The starting design is a 120-residue nanobody modelled against competence protein ComG from Pontibacillus. All structures and binding effects here are predicted by computer, not measured.

Target: MFLFFNASLLQLQTGQKLTTNEKEQLHLETLFQMGNATLQQEANALQENDEKTYRFPYGTVTVEYVILASNDIQAQFTMVTSEGSKKIVNRKIYVDP

Starting nanobody: QVQLQESGGGSVQAGGSLRLSCVASGSRLRISNMDWYRQAPGKQRELVAGILSRGGSWYGDFVKGRFTISRDNAKNTVYLQMDSLKPEDTAVYYCAATPFGLSANSPDYWGHGTQVTVSS

Folding the sequences together gives this model.
């Protein structure tokens, strides 16, 4: 996933023409990476199961998360671009003791 | 395992209102996302609105404040209040649900759809 993300960003940066669908997939992946990173930065401070919404220039990331018995976090990310593309990604976020 | 049943579709004059309902049943999984999509003849299906269990919601850009999604978790029901309807809103409206914890590769559950027709 990370290697695919970097390759796709390089294609955009070099000016290669992308279809509308390819641009939307890049936006969805970028939204996920930003939302995941933001939640990971907050992970040690999360105390209860909840939802968060992160707003970015080209879309939003809404996260429903559950704090596990291990204090790790099970998170479901919903990415929606400004154009209406949607993707759902589930991740377990490990929290250092 | 999740069965979705839409209701509330019908015909209305431009400027009118309709309220769609979708009831989810048959699941022991916690339902996370409940969404409305629409599809007009010859067009691709597009996201109308979606909502999480605590009320976090999103709307397609074409909605422009005209529709409101809401959810009653006790009834496993999502609602779409559609106001200021335009002929362009004519489509089949589908309810969709995503249980918590399933990957993006798991199938979403879909209803059969309900027709909305807006006359000039």
């Amino acid at each position: 996933m990370f290697l695919f993300f970097n390759a796709s960003l390089l294609q955009l940066q070099t000016g290669q023409k992308l279809t509308t669908n390819e641009k939307e997939q890049l936006h969805l992946e970028t939204l996920f990476q930003m939302g995941n990173a933001t939640l990971q930065q907050e992970a040690n401070a999360l105390q209860e199961n909840d939802e968060k919404t992160y707003r970015f220039p080209y879309g939003t990331v809404t996260v429903e998360y559950v704090i596990l018995a291990s204090n790790d976090i099970q998170a479901q990310f919903t990415m929606v671009t400004s154009e209406g593309s949607k993707k759902i990604v589930n991740r377990k976020i490990y929290v250092d003791p | 395992q999740v069965q979705l049943q839409e209701s509330g579709g019908g015909s209305v004059q431009a400027g009118g209102s309709l309220r769609l309902s979708c009831v989810a049943s048959g699941s022991r999984l916690r339902i996370s996302n409940m969404d409305w999509y629409r599809q007009a003849p010859g067009k691709q299906r597009e996201l109308v609105a979606g909502i999480l269990s605590r009320g976090g919601s999103w709307y397609g850009d074409f909605v422009k404040g005209r529709f409101t999604i809401s959810r009653d978790n006790a009834k496993n029901t999502v609602y779409l209040q559609m106001d200021s309807l335009k002929p362009e809103d004519t489509a089949v409206y589908y309810c969709a649900a995503t249980p918590f914890g399933l990957s993006a590769n798991s199938p979403d559950y879909w209803g059969h759809g309900t027709q909305v027709t807006v006359s000039s």

With each chain numbered sequentially, the binder sits across the target's strands. Its CDR1 loop makes polar contacts with target Glu64, Gln76, Thr78 and Lys86, CDR2 gathers around Glu51, and CDR3 reaches from Val66 to Asn90. Each candidate carries mutations in the binder and is compared with the reference, the best design so far.

Should we expect Gly55Ile to leave binding intact, or change it? The prediction is a large change for the worse. Gly55, in CDR2, only grazes target Glu51, and with isoleucine no reliable pose emerges. A branched side chain may crowd the loop or restrict its backbone.

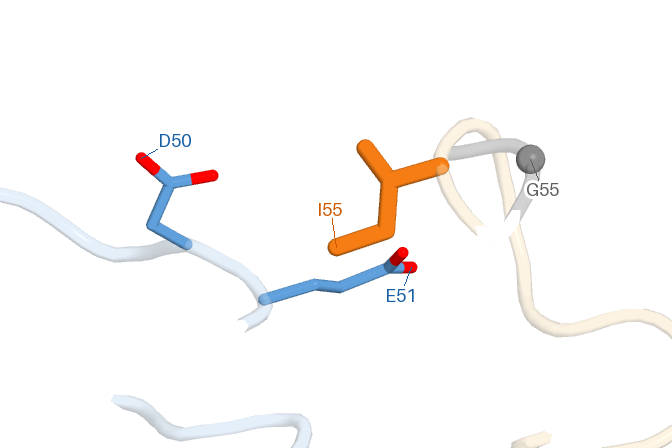
Gly55Ile overlaid on the reference pose near target Asp50 and Glu51, with old side chains gray, new ones orange and target residues blue. The close-ups each come from a single predicted structure, whose polar contacts are dashed; the discussion ignores those that don't recur across predictions.

Does Phe100Thr weaken the interaction? Yes, the predicted weakening is severe. The CDR3 phenylalanine rests against target Glu64, Val66, Gln74 and Gln76, and the threonine variant cannot be placed with confidence. Threonine is probably too small to cover that patch.

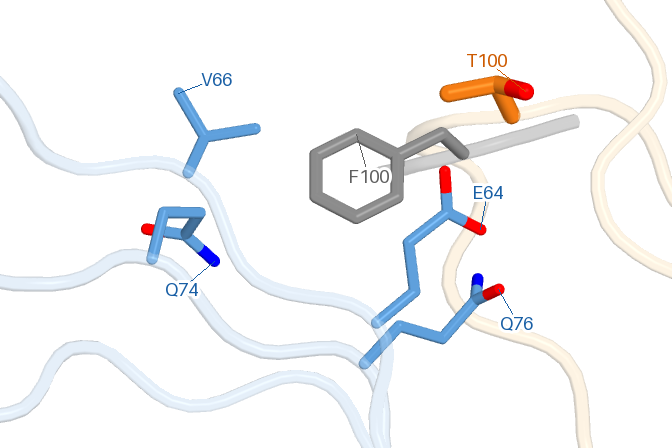
Phe100Thr with target Glu64, Val66, Gln74 and Gln76.

What does Ala104Gly do to affinity? It raises predicted affinity, and this candidate becomes the reference. Ala104 in CDR3 merely brushes target Ile88, whereas glycine forms a backbone-to-backbone hydrogen bond with it. Binder Ser103 gains hydrogen bonds to target Asn90, and the Leu102 backbone gains one to Gln76. Losing the methyl group seems to let the loop settle against the strand.

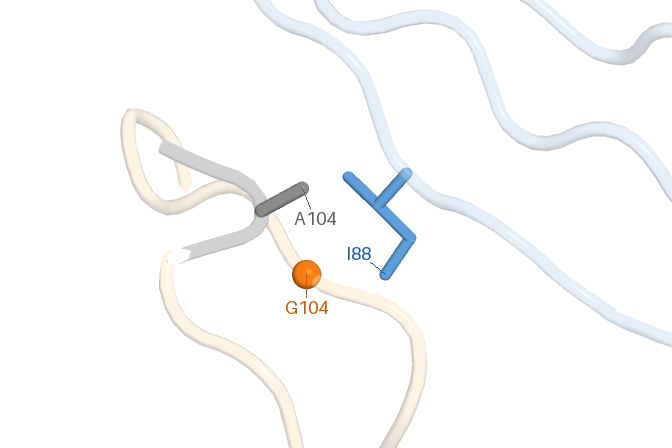
Ala104Gly with target Ile88.

Does the Leu52His and Phe100Thr variant lose or gain affinity? It is predicted to lose a great deal. Leu52 in CDR2 normally lies against target Glu51 and Thr62, but this pair yields no dependable pose. Phe100Thr did that alone, so we learn little about the histidine.

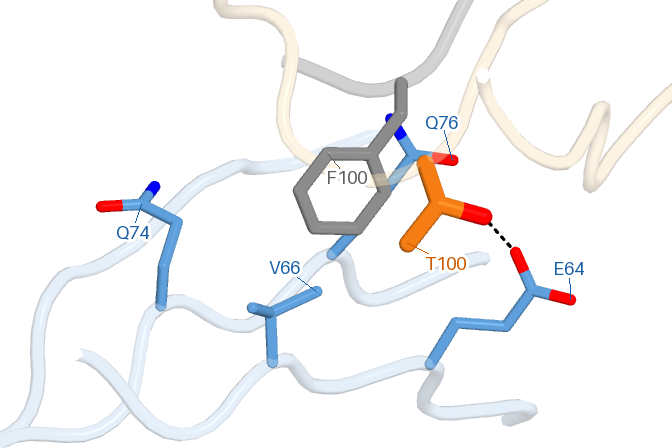
The Phe100Thr half of the pair, with target Glu64, Val66, Gln74 and Gln76.

Does Ser32Phe make this a better binder? No, a much worse one in the model. Ser32 in CDR1 hydrogen bonds to target Glu64 and Gln76. Phenylalanine's ring cannot replace those bonds and may be too bulky, which could explain why no convincing complex forms.

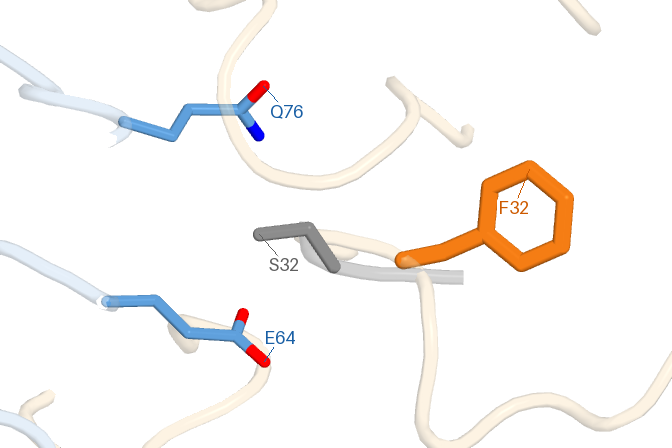
Ser32Phe overlaid on the reference pose beside target Glu64 and Gln76.

Should we expect Phe100His to preserve binding? No, predicted binding worsens. Where phenylalanine leans on target Glu64, Val66, Gln74 and Gln76, histidine only skims Glu64 and Gln76. A smaller, more polar ring apparently covers too little of this surface.

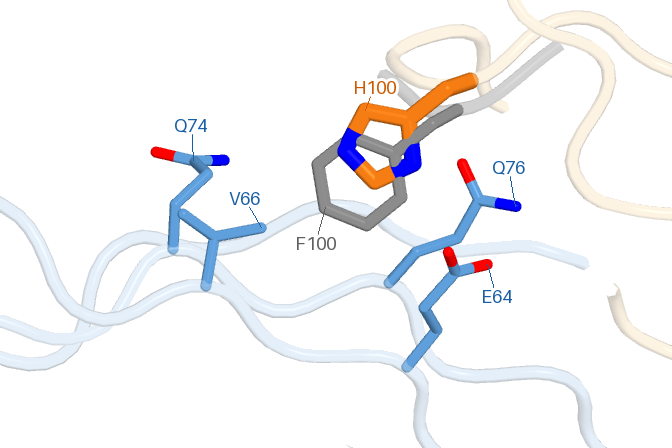
Phe100His with target Glu64, Val66, Gln74 and Gln76.

Do Asp35Phe and Gly55Asn together weaken the interaction? Yes, drastically, according to the prediction. In the reference, CDR1's Asp35 forms a salt bridge with target Lys86, and the Gly55 backbone hydrogen bonds to Glu51. The variant has no trustworthy pose, and either the lost charge or the altered loop could be responsible.

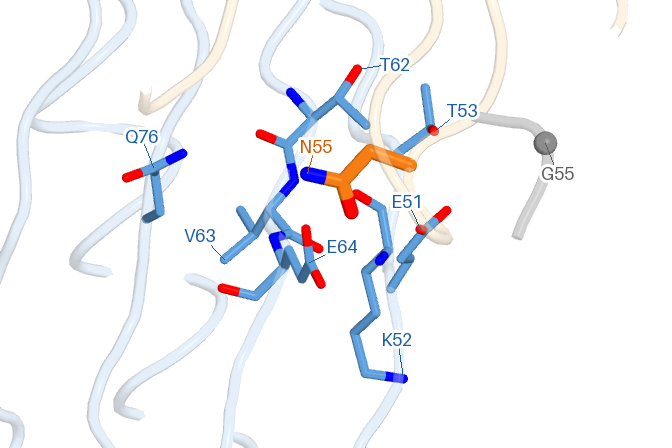
Gly55Asn overlaid on the reference pose, among target residues including Glu51, Thr62 and Glu64.

What do Trp58Thr and Gly101Arg do to affinity? They reduce it in the model. CDR2's Trp58 covers target Thr62, Thr78 and Val80, while threonine makes only glancing contact with Thr60 and Val80. Arg101 keeps glycine's backbone bond to target Gln76 and presses against Asn90. Binder Pro99 gains a backbone bond to Gln76, but Leu102 and Ser103 lose hydrogen bonds. Both reduced packing and a rearranged CDR3 may contribute.

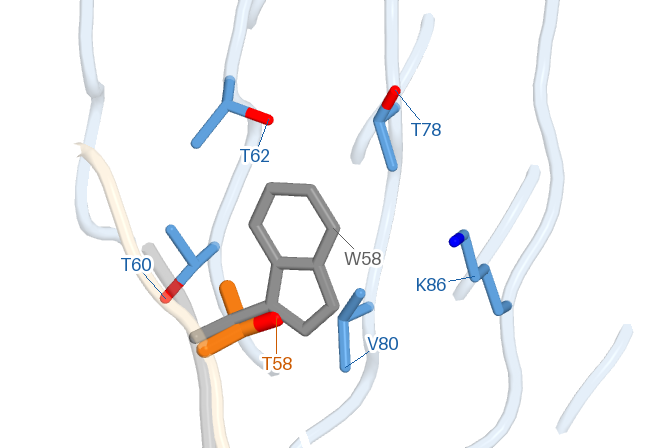
Trp58Thr with target Thr60, Thr62, Thr78, Val80 and Lys86.

Does the Arg54Val variant lose or gain affinity? The computed loss is large. Arg54 in CDR2 lies along target Asp50 and Glu51, forms a salt bridge with Asp50, and hydrogen bonds to the Asn49 backbone. Valine gives no settled pose, plausibly because it lacks the reach and charge for this acidic corner.

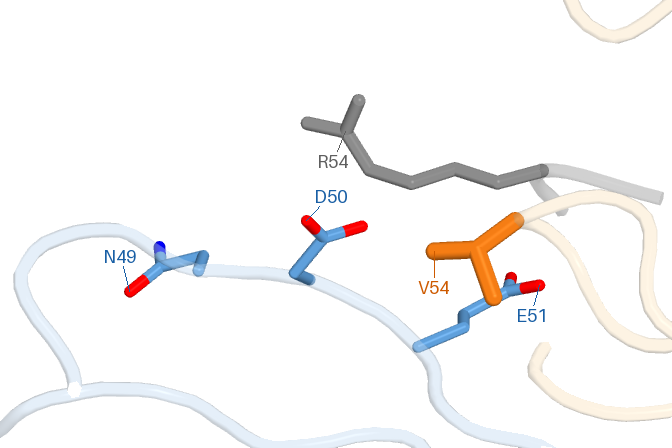
Arg54Val overlaid on the reference pose near target Asn49, Asp50 and Glu51.

Does Ser32Lys improve the binder? No, it is predicted to be far worse. Serine's bonds to target Glu64 and Gln76 give way to an uncertain pose. Lysine might seem a natural partner for glutamate, but like phenylalanine it may simply be too large here.

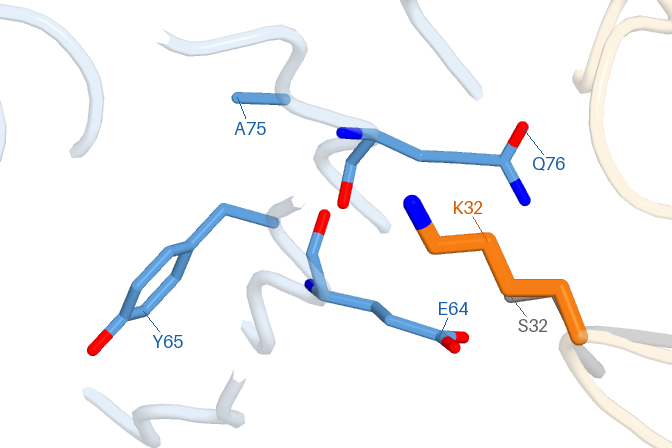
Ser32Lys overlaid on the reference pose beside target Glu64, Tyr65, Ala75 and Gln76.

Should we expect Ser57Ala and Gly104Asp to change binding? Yes, for the worse, the model says. Neither residue at CDR2 position 57 touches the target consistently. Asp104 trades glycine's backbone bond with target Ile88 for contacts with Val89 and Asn90, while binder Leu102 loses its backbone bonds to Gln76 and Asn90. The CDR3 change is the likelier cause, though it is not tested alone.

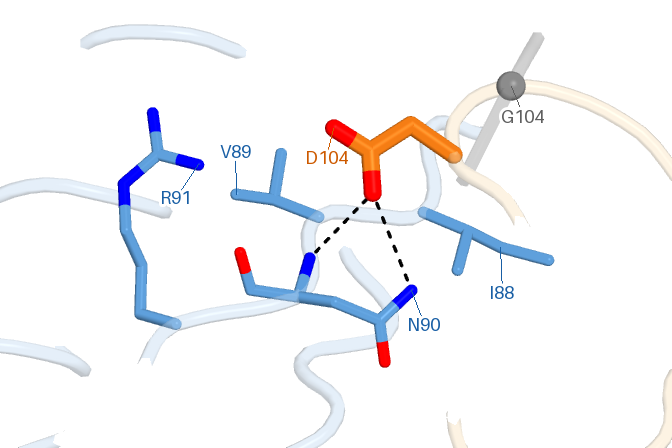
Gly104Asp with target Ile88, Val89, Asn90 and Arg91.

Do Asp35Pro and Phe100Val weaken the interaction? Yes, sharply, in the prediction. Proline removes the charge that pairs with target Lys86, and valine removes the ring lying across Glu64, Val66, Gln74 and Gln76. No credible pose remains, and the two effects cannot be separated.

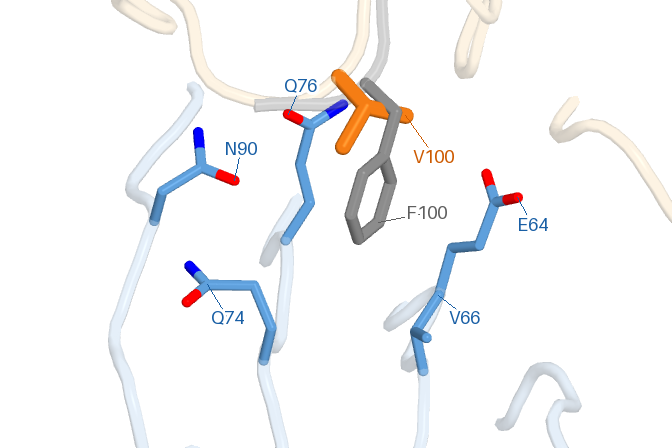
Phe100Val overlaid on the reference pose, with target Glu64, Val66, Gln74, Gln76 and Asn90.

What do Gly56Ser and Phe100Trp do to affinity? They raise predicted affinity greatly, and both enter the reference. In CDR2, Ser56 keeps glycine's backbone bond to target Glu51 and adds a side-chain hydrogen bond and packing. Trp100 lays a larger ring over the same residues as phenylalanine, although binder Leu102 loses its bond to target Gln76. Either mutation, or both, could drive the gain.

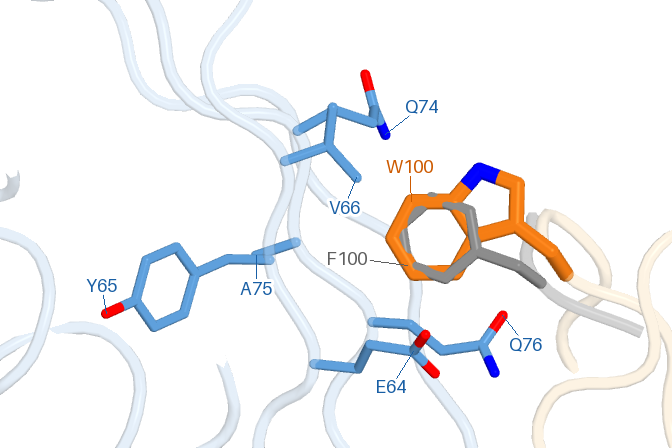
Phe100Trp with target Glu64, Tyr65, Val66, Gln74, Ala75 and Gln76.

Does the Arg54Tyr and Gly55Thr variant lose or gain affinity? It is expected to lose affinity. Tyrosine preserves arginine's packing on target Asp50 and Glu51 and the backbone bond to Glu51, but drops the bond to Asn49. Thr55, like glycine, hardly meets Glu51. Binder Asn33 gains a bond to target Lys86, evidently not enough to offset the lost charge or a stiffer loop.

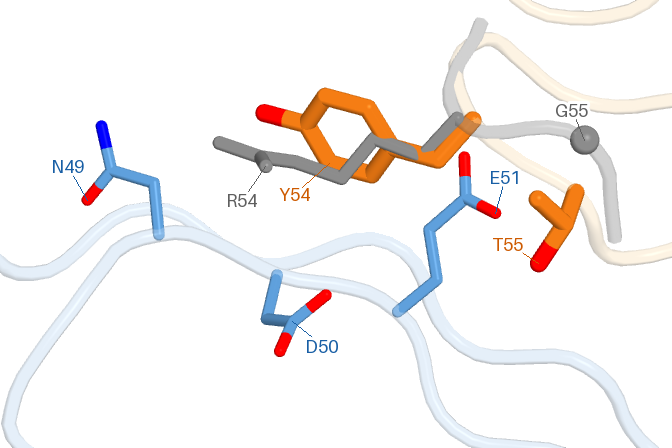
Arg54Tyr and Gly55Thr with target Asn49, Asp50 and Glu51.

Do Ser32Asn and Leu102Asn make a better binder? Yes, the model prefers this pair, and both are carried forward. Asn32 retains serine's bonds to target Glu64 and Gln76 and also nestles against Glu64, suggesting that a compact polar group fits. Asn102 keeps leucine's backbone bond to Asn90. Binder Asn33 gains bonds to target Gln76 and Lys86, while Gly101 loses its bond to Gln76. Neither mutation can take sole credit.

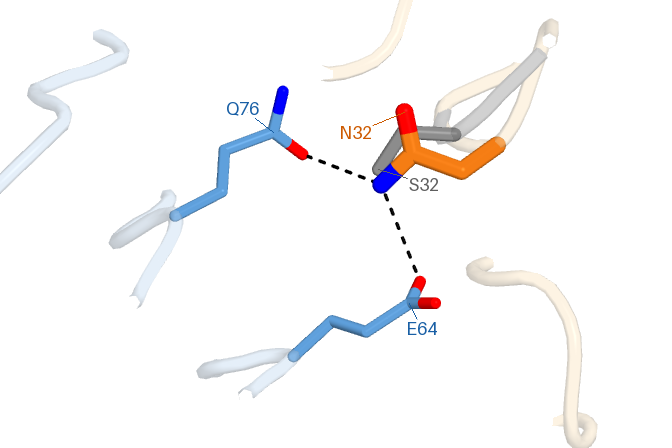
Ser32Asn with target Glu64 and Gln76.

Should we expect Asn33Glu to leave binding intact? No, it is predicted to weaken. Asn33 in CDR1 hydrogen bonds to target Gln76, Thr78 and Lys86. Glutamate keeps Thr78 and forms a salt bridge with Lys86, but loses Gln76, and binder Asn32, Asp35 and Leu52 lose some packing. With Asp35 already paired to that lysine, another acid may add little.

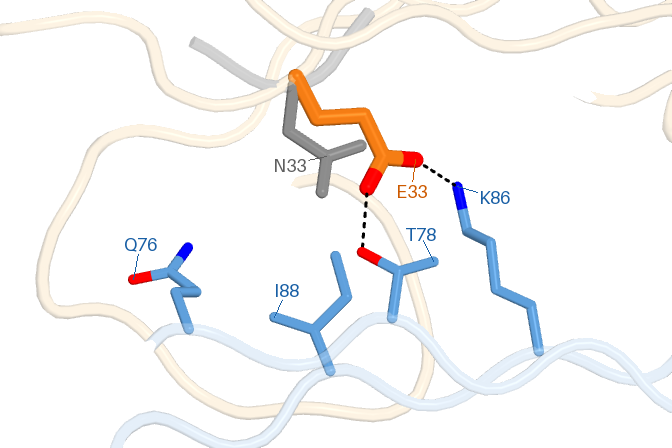
Asn33Glu with target Gln76, Thr78, Lys86 and Ile88.

Does Asn102His weaken the interaction? No, predicted binding is essentially unaffected, and the reference stands. Both residues bond to target Asn90 through the backbone, which probably explains why the side chain matters little.

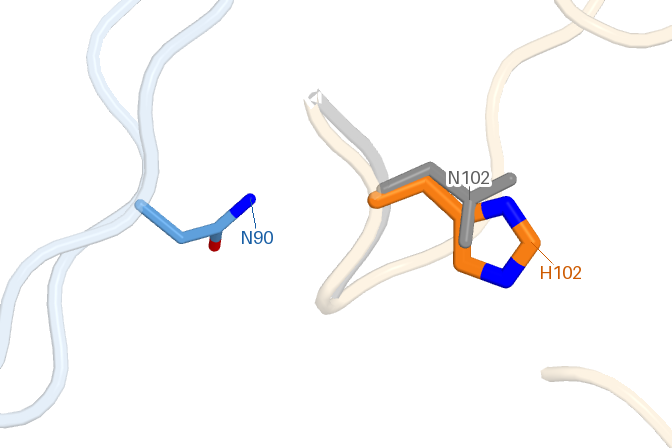
Asn102His with target Asn90.

The best design overall combines Ser32Asn, Gly56Ser, Phe100Trp, Leu102Asn and Ala104Gly. It has a confidently modelled interface and is predicted to bind far better than the start.

Final nanobody: QVQLQESGGGSVQAGGSLRLSCVASGSRLRINNMDWYRQAPGKQRELVAGILSRGSSWYGDFVKGRFTISRDNAKNTVYLQMDSLKPEDTAVYYCAATPWGNSGNSPDYWGHGTQVTVSS

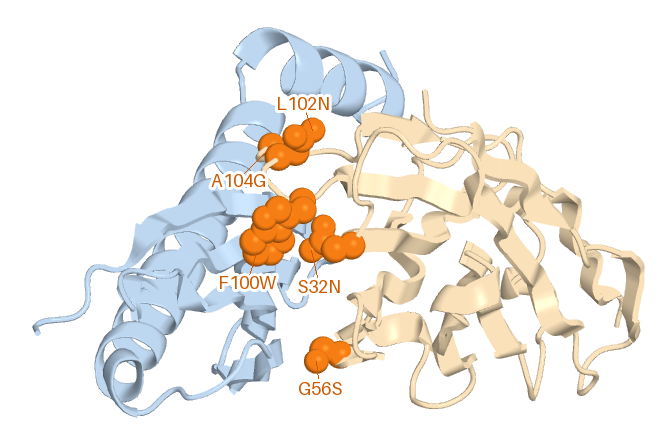
The final complex, with the target pale blue, the binder pale orange and side chains that differ from the start as orange spheres.

The predictions favor a large aromatic at binder position 100, spanning target Glu64, Val66, Gln74 and Gln76, and compact polar residues at 32 and 33 to hydrogen bond with Glu64, Gln76 and Thr78. They favor Arg54 beside the target's acidic Asp50 and Glu51, followed by glycine at 55. Glycine at 104 appears to help CDR3 bond along target Ile88 and Asn90, while position 102 is more forgiving.

On evidence from paired mutations only, they also favor Ser56 against target Glu51, Asp35 opposite Lys86, and Trp58 over Thr62, Thr78 and Val80. They argue against shrinking the ring at 100, putting long or bulky residues at 32, or adding side chains at 55 and 104. Extra charge is no shortcut either: lysine at 32 and glutamate at 33 both lower predicted affinity despite an opposite charge nearby.